# Nanobody mutations against an Sm domain-containing protein

The target is an Sm domain-containing protein from *Candidatus* Scalindua sp.

Target sequence, possibly a single domain: MIESKARDFMNEMIGKAVNVVLRNGVAYHGKLKAFDIHTNIVLEDCEEVNRGKRRKLNVVFIVGRNLEICLLDE

Starting nanobody, numbered sequentially along the chain: QVQLQESGGGLVQPGGSLRLSCAASGSIGSKDGVGWYRQAPGKQREPVAISPTVSKTEYAEPVKGRFTISRDNAQNKVYLQMNSLKPEDTAVYYCWLFQTRLLELSWGQGTQVTVSS

In silico complex, binder last:
Amino acid sequence: MIESKARDFMNEMIGKAVNVVLRNGVAYHGKLKAFDIHTNIVLEDCEEVNRGKRRKLNVVFIVGRNLEICLLDE
Amino acid sequence: QVQLQESGGGLVQPGGSLRLSCAASGSIGSKDGVGWYRQAPGKQREPVAISPTVSKTEYAEPVKGRFTISRDNAQNKVYLQMNSLKPEDTAVYYCWLFQTRLLELSWGQGTQVTVSS
């Protein structure tokens, strides 16, 4: 995430599909439901990929300090 | 599985330019994300430039107007053109590739950029 406009970008991503990668390498593809000022985020209708292993999750809460990359999936 | 290798780092004087390259061992697709992060001594790794898709780019404020990310998907390469370099740009620069269909992130090993007189 690019710090200077991160909040504006996160607002534009609400309701859209995003790809999120955590610092431990786990990735999520899901719909951005909510975020806060600390970049904690809630994703819904997610697919998780962990070292090639995939699973489906209804809702995931991601603590902002664990975020490495968040990309809009358009 | 894709391996990334940066090159083009080095020592440069303030105001100078460098072009970093990142060679990928596999394909870079048009929907794949690429980018550059940097880490200065004693600091957390921070984003520099992002190309979320082949047609989009975004930059961190300290580098806007000075740095340009580009990619050559046919040659599986990502570039960072760095102009008007400043001492505060001194860092190890890492490229990354996110393969969107696989949801897999790969990092390069880093290349040192030192801006000093």
């Amino acid at each position: 995430m690019i710090e200077s406009k991160a909040r504006d970008f996160m607002n534009e991503m609400i309701g859209k599909a995003v790809n999120v990668v955590l610092r431990n390498g786990v990735a999520y593809h899901g719909k951005l439901k909510a975020f806060d000022i600390h970049t904690n985020i809630v994703l819904e209708d997610c697919e998780e990929v962990n070292r090639g292993k995939r699973r489906k999750l209804n809702v995931v809460f991601i603590v902002g300090r664990n975020l490495e990359i968040c990309l809009l999936d358009e | 599985q894709v391996q990334l290798q940066e090159s083009g780092g080095g020592l440069v004087q303030p105001g100078g330019s460098l072009r970093l390259s990142c060679a990928a061992s596999g394909s870079i697709g048009s929907k794949d994300g690429v980018g550059w992060y940097r880490q200065a001594p004693g600091k957390q790794r921070e984003p520099v430039a992002i190309s979320p898709t082949v047609s989009k780019t975004e930059y961190a404020e300290p580098v806007k107007g000075r740095f340009t990310i580009s990619r050559d998907n046919a040659q599986n390469k990502v570039y960072l053109q760095m102009n008007s370099l400043k001492p505060e740009d001194t860092a190890v620069y890492y490229c990354w590739l996110f393969q969107t269909r696989l949801l897999e992130l790969s990092w390069g090993q880093g290349t040192q950029v030192t801006v000093s007189s």

All structures and binding effects described here are computed; none has been measured.

## Design 1

Four binder residues change: Thr53 to Arg in CDR2, and Thr100 to Tyr, Arg101 to Asp and Leu102 to Lys in CDR3. Their original contacts are unknown because the starting nanobody cannot be placed reliably on the target. The combination is disfavored by the calculation, so the start remains the baseline. The variant's placement is also uncertain, leaving no structural explanation.

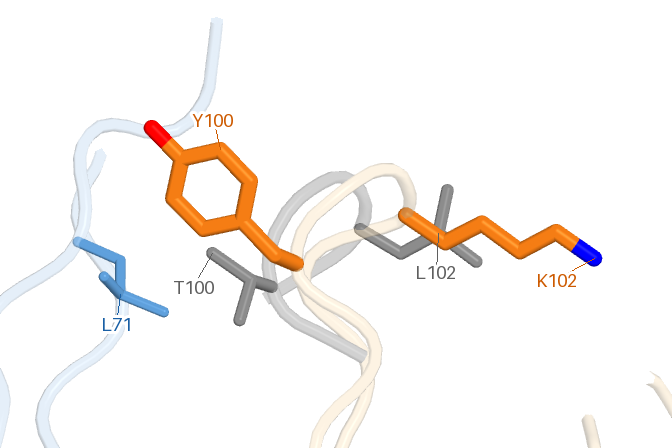
Thr100 to Tyr and Leu102 to Lys near target Leu71, with the old binder overlaid on the new pose (old side chains gray, new orange, target blue). Each close-up shows one of several predicted models, with close polar atoms joined by dashes; the text counts only contacts that most of the models share.

## Design 2

Binder Thr100, with no assignable contacts, changes to Lys. The mutation is expected to enhance affinity and becomes the baseline. In the now defined complex, Lys100 forms a salt bridge with target Asp73, a charge pair that probably helps anchor CDR3.

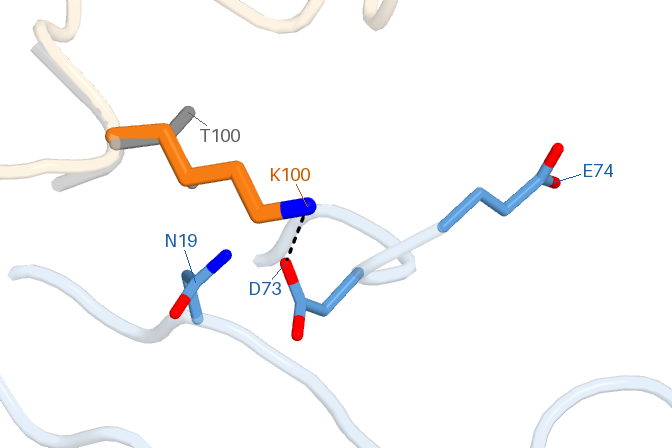
Thr100 to Lys, with target Asn19, Asp73 and Glu74.

## Design 3

The binder mutations are Thr53 to Ser, Lys100 to Asn, Leu103 to Met and Leu105 to Arg. Thr53 has no stable partner, Lys100 pairs with target Asp73, Leu103 lies against target His29 and Val49, and Leu105 against target Val21. The set is predicted to be highly advantageous, and all four are carried forward.

Ser53 remains free, and Asn100 hydrogen-bonds to Asp73. Met103 extends the leucine's contacts to target Ala27 and Tyr28. Arg105 retains Val21 while adding a salt bridge to target Glu68 and a hydrogen bond to the backbone of target Arg23.

Elsewhere, binder Ile50 meets target Ile69, and binder Leu102 gains a backbone hydrogen bond to target Arg54. Binder Tyr37 and Arg45 release Glu68, and Arg45 escapes the like charge of Arg23. The new arginine is a plausible contributor, but the effects cannot be separated here.

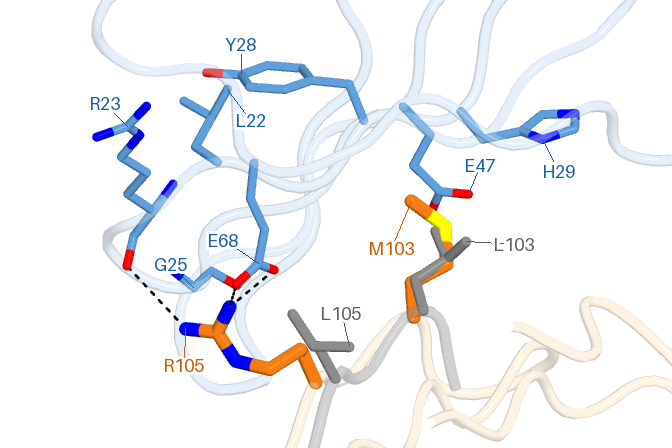
Leu103 to Met and Leu105 to Arg, with target Arg23, Tyr28, His29 and Glu68.

## Design 4

This design combines Ile50 to Gly, Tyr59 to Asn, Asn100 to Phe and Arg101 to Met. Binder Ile50 rests against target Ile2 and Ile69, Tyr59 grazes Ile2, Asn100 bonds to target Asp73, and Arg101 has a backbone hydrogen bond to target Arg54. The calculation strongly disfavors the variant. No reliable complex emerges, perhaps because glycine removes nonpolar contact and phenylalanine cannot hydrogen-bond to the aspartate.

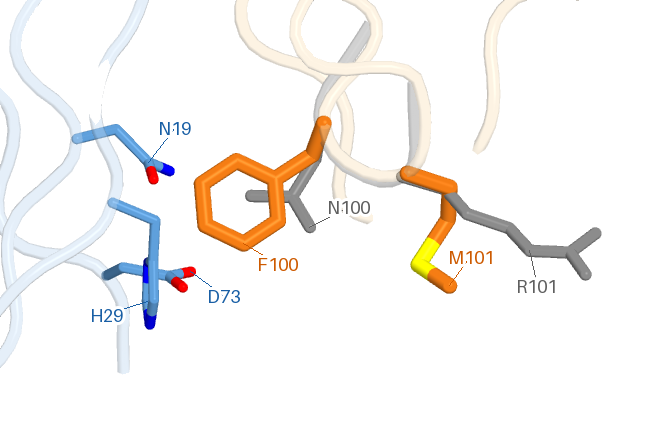
Asn100 to Phe and Arg101 to Met, overlaid on the baseline pose, with target Asn19, His29 and Asp73.

## Design 5

Binder Met103, which covers target Ala27, Tyr28, His29 and Val49, reverts to Leu. The reversion is predicted to be tolerated, with essentially no change, and the baseline keeps Met. Leucine reaches only His29 and Val49, suggesting that methionine's wider coverage contributes little to the gain in Design 3.

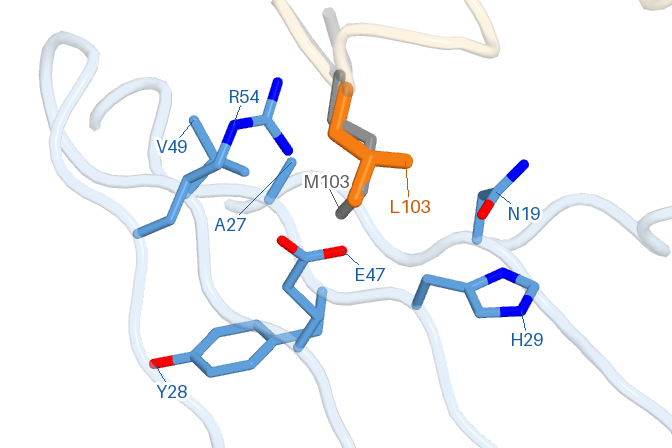
Met103 to Leu, with target Ala27, Tyr28, His29 and Val49.

## Design 6

Binder Tyr59, in marginal contact with target Ile2, becomes Thr. This is expected to reduce affinity, and Tyr stays. Threonine grazes the same residue, so the contacts do not explain the loss.

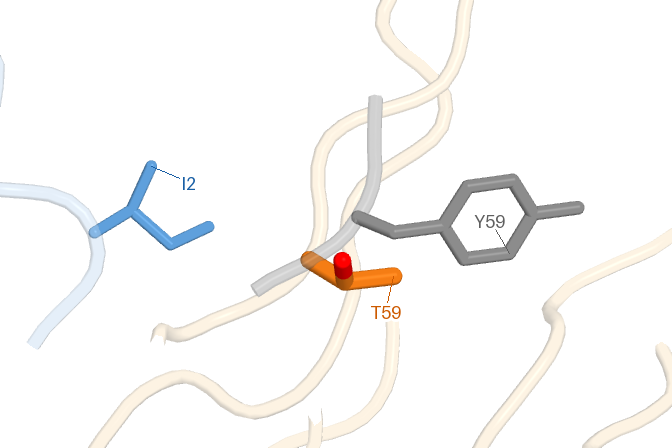
Tyr59 to Thr beside target Ile2.

## Design 7

CDR3 receives Phe98 to Tyr, Asn100 to Thr, Leu102 to Glu and Arg105 to Leu. Phe98 lies over target Asn19, Val21 and Ala27; the others bond to target Asp73, Arg54, and Arg23 and Glu68, respectively. Together the mutations are predicted to be severely damaging.

Tyr98 hydrogen-bonds to Asn19 and exchanges Ala27 for target Leu71, while Glu102 preserves the backbone bond. Thr100 only brushes Asn19 and Asp73, and Leu105 makes nonpolar contacts with target Val21 and Ile69. Other contacts rearrange too, but the lost polar bonds at 100 and 105 are a likely cost.

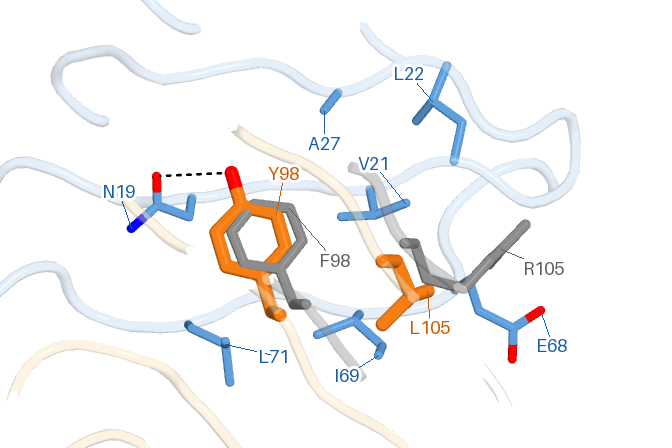
Phe98 to Tyr and Arg105 to Leu, with target Asn19, Val21, Glu68, Ile69 and Leu71.

## Design 8

Binder Leu102, linked to target Arg54 by a backbone hydrogen bond, changes to Asp. Affinity is expected to fall sharply. The binder loses its defined position, despite the apparent charge match with arginine. A backbone bond depends on loop shape, which aspartate may disturb.

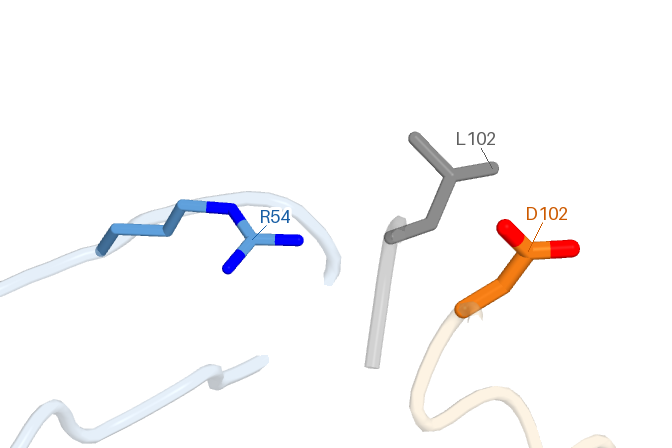
Leu102 to Asp beside target Arg54.

## Design 9

Arg105 to Tyr replaces the binder side chain that engages target Val21, Arg23 and Glu68. The mutation is strongly disfavored by the calculation, and the binding mode becomes uncertain. Tyrosine offers nonpolar surface and a hydroxyl, but presumably cannot replace a flexible cation beside Glu68.

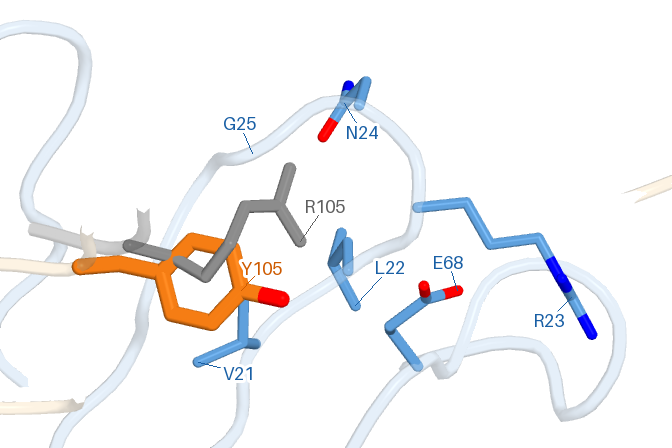
Arg105 to Tyr, with target Val21, Arg23 and Glu68.

## Design 10

The binder takes Tyr59 to Val, Asn100 to Trp, Leu102 to Phe and Arg105 to Phe, at positions whose target partners include Ile2, Asp73, Arg54 and Glu68, respectively. A large reduction in affinity is predicted. No contacts can be trusted, although aromatic rings are probably poor partners for the two carboxylates.

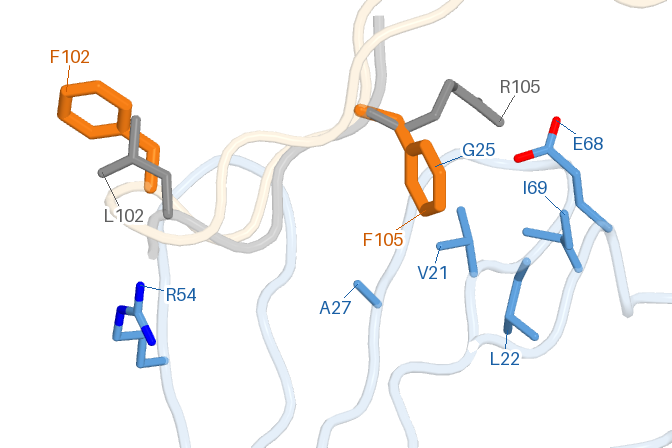
Arg105 to Phe and Leu102 to Phe, overlaid on the baseline pose, with target Val21, Arg54 and Glu68.

## Design 11

The mutations are Glu58 to Asp, Tyr59 to Phe, Arg101 to Asn and Leu102 to Tyr. Binder Glu58 bonds to the backbone of target Met1 and touches target Ile2, which Tyr59 grazes; Arg101 and Leu102 make backbone bonds to target Arg54. The set is predicted to be very damaging. The nanobody has no dependable placement, and the cause cannot be traced to either loop.

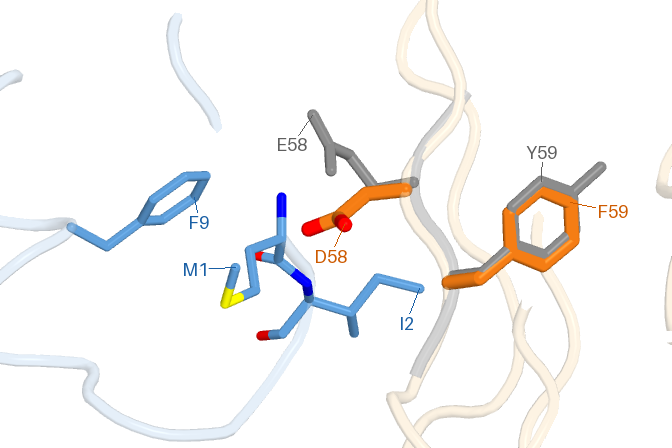
Glu58 to Asp and Tyr59 to Phe, overlaid on the baseline pose, with target Met1, Ile2 and Phe9.

## Design 12

With Design 3 still the baseline, binder Asn100, hydrogen-bonded to target Asp73, returns to Lys. The calculation favors this mutation, which joins the baseline. The salt bridge is restored, and binder Arg105 also settles against target Glu68. As in Design 2, a positive charge appears to suit Asp73 better than a neutral polar group does.

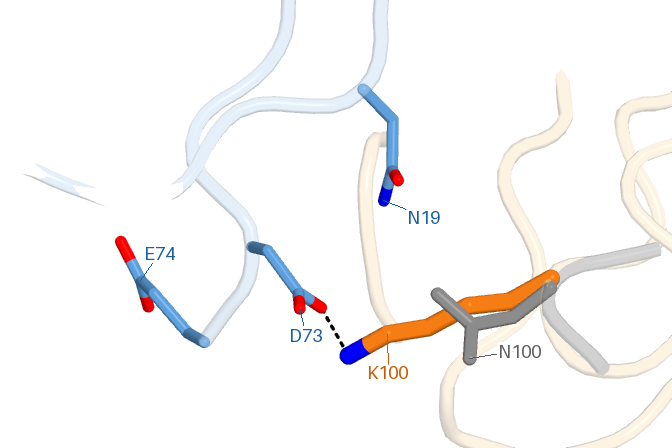
Asn100 to Lys, with target Asn19, Asp73 and Glu74.

## Design 13

This design carries Ile50 to Leu, Lys56 to Gln, Phe98 to Ile and Arg105 to Lys. Binder Ile50 touches target Ile69, Lys56 pairs with target Glu74, and Phe98 covers target Asn19 and Val21. Arg105 engages target Val21, Glu68 and the backbone of Leu22 and Arg23. The combination is expected to reduce affinity greatly, and its geometry is unresolved. Preserving charge or hydrophobicity may not suffice when shape changes, though the removal of Lys56's charge could also matter.

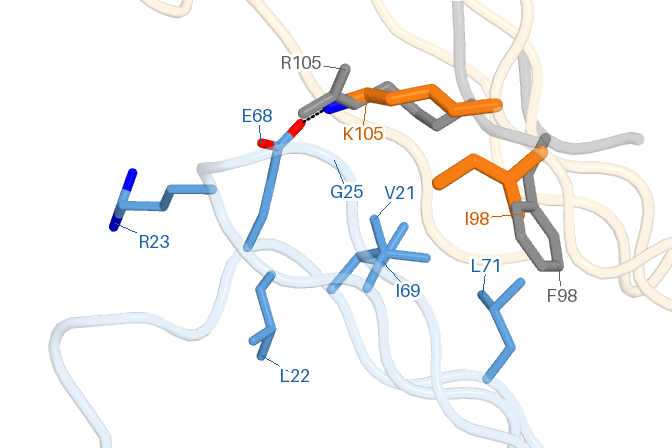
Arg105 to Lys and Phe98 to Ile, with target Val21, Leu22, Arg23 and Glu68.

## Design 14

Phe98 to Ile alone removes the binder's ring from target Asn19 and Val21. It is predicted to be severely damaging. Ile98 retains only Val21. Binder Lys100 leaves target Asp73 for Asn19 and the backbone of target Leu72, while binder Arg101 and Arg105 lose their bonds to target Arg54 and Arg23. The broad ring seems to position much of CDR3.

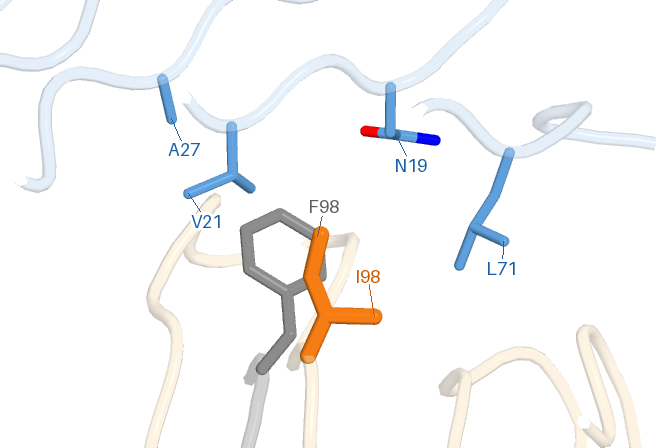
Phe98 to Ile, with target Asn19, Val21, Ala27 and Leu71.

## Design 15

The binder receives Glu58 to Lys, Trp96 to Gly, Arg101 to Ile and Leu102 to Ile. Glu58 now lacks a steady partner, Trp96 hydrogen-bonds to target Glu68 and rests on target Ile69, and the other two make backbone bonds to target Arg54. The calculation heavily disfavors the design and cannot place it confidently. Removing the indole plausibly costs both polar and nonpolar contact, but that mutation is not isolated.

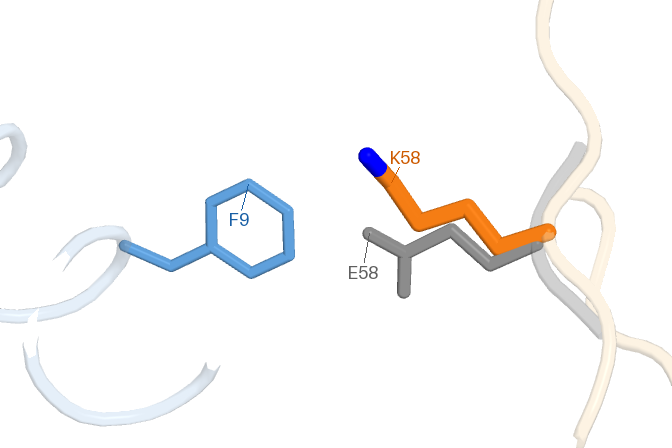
Glu58 to Lys, overlaid on the baseline pose, near target Phe9.

## Design 16

Arg101 to Glu reverses the charge of a binder residue with a backbone bond to target Arg54. The reversal is predicted to be roughly neutral, and Arg is retained. Glu101 preserves the bond, although neighboring Leu102 loses its own. Charge probably matters little because this side chain has no target partner.

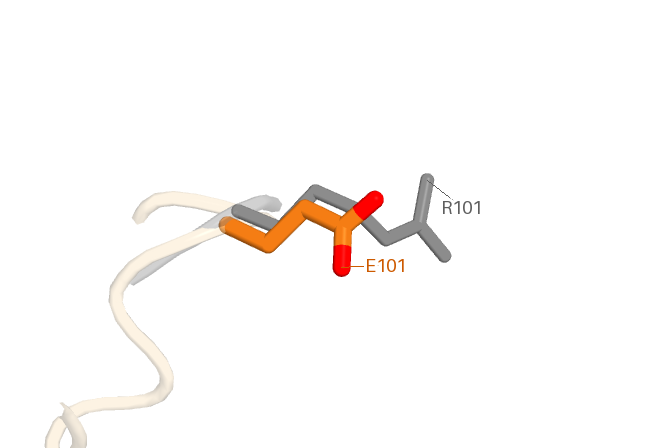
Arg101 to Glu, with no target residue near enough to draw.

## Design 17

CDR3 takes Phe98 to Leu, Lys100 to Arg, Leu102 to Ala and Glu104 to Asp. Phe98 covers target Asn19 and Val21, Lys100 and Leu102 bond to target Asp73 and Arg54, and Glu104 skims target Gly52. Much lower affinity is expected, and no clear binding mode remains. Loss of the ring would fit Design 14, though the other mutations may contribute.

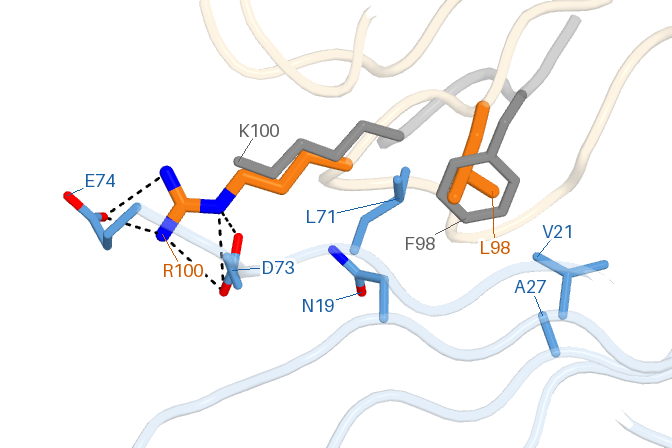
Phe98 to Leu and Lys100 to Arg, with target Asn19, Val21 and Asp73.

## Design 18

Val54 to Ala, Glu58 to Phe and Gln99 to Glu alter binder residues without stable contacts, while Arg105 to Leu alters the partner of target Val21, Leu22, Arg23 and Glu68. The design is strongly disfavored by the calculation.

The binder shifts. Ala54 and Glu99 remain free, Phe58 meets target Phe9, and Leu105 lies against target Val21, Glu68 and Ile69. Binder Trp107 replaces Trp96 as hydrogen-bond partner of Glu68, and binder Ile50 and Pro52 lose their contacts. The new nonpolar contacts apparently cannot offset these losses and that of arginine's polar bonds.

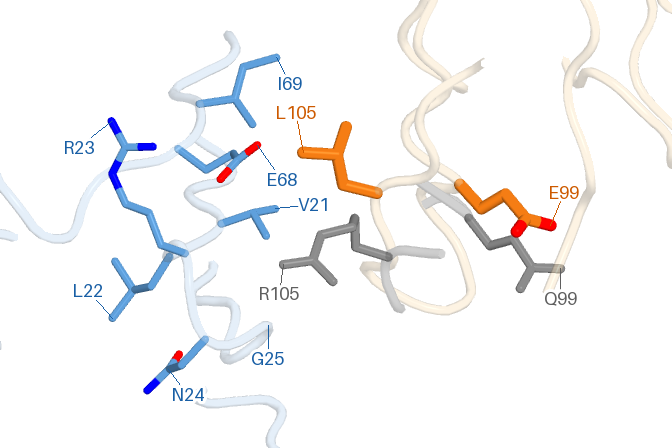
Arg105 to Leu and Gln99 to Glu, with target Val21, Arg23, Glu68 and Ile69.

## Design 19

Binder Lys56, salt-bridged to target Glu74, becomes Pro. The mutation is predicted to be damaging and is not kept. Proline makes no lasting contact; the missing charge pair is the likely cause, possibly compounded by a constrained backbone.

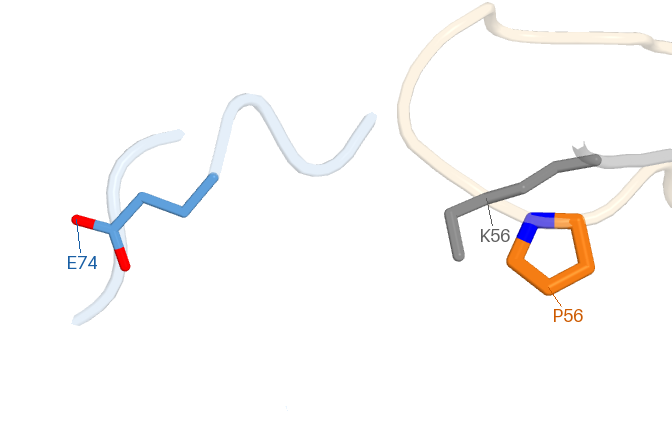
Lys56 to Pro near target Glu74.

## What the predictions favor

Design 12 is the best overall and is strongly favored over the start by the calculation, with a confidently modelled interface. It carries Thr53 to Ser, Thr100 to Lys, Leu103 to Met and Leu105 to Arg.

Final sequence: QVQLQESGGGLVQPGGSLRLSCAASGSIGSKDGVGWYRQAPGKQREPVAISPSVSKTEYAEPVKGRFTISRDNAQNKVYLQMNSLKPEDTAVYYCWLFQKRLMERSWGQGTQVTVSS

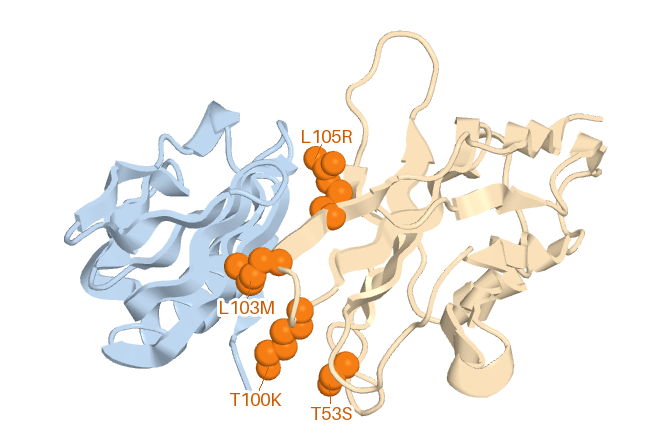
The final complex, with the target pale blue, the binder pale orange and side chains that differ from the start as orange spheres.

The predictions favor binder cations facing the target's acidic residues: Lys56 at Glu74, Lys100 at Asp73, and Arg105 at Glu68, where it also bonds to the target backbone. They also favor Phe98 over target Asn19 and Val21. Binder Ile50, Pro52, Trp96 and Trp107 cover the target strand bearing Glu68, Ile69 and Leu71, although none is tested alone.

Binder position 103 accepts Met or Leu, and position 101, which acts through a backbone bond, accepts Arg or Glu. The predictions argue against uncharged replacements for the three cations, Ile at 98, Asp at 102 and Thr at 59. The last two suggest that a side chain can matter even when it makes little direct contact with the target.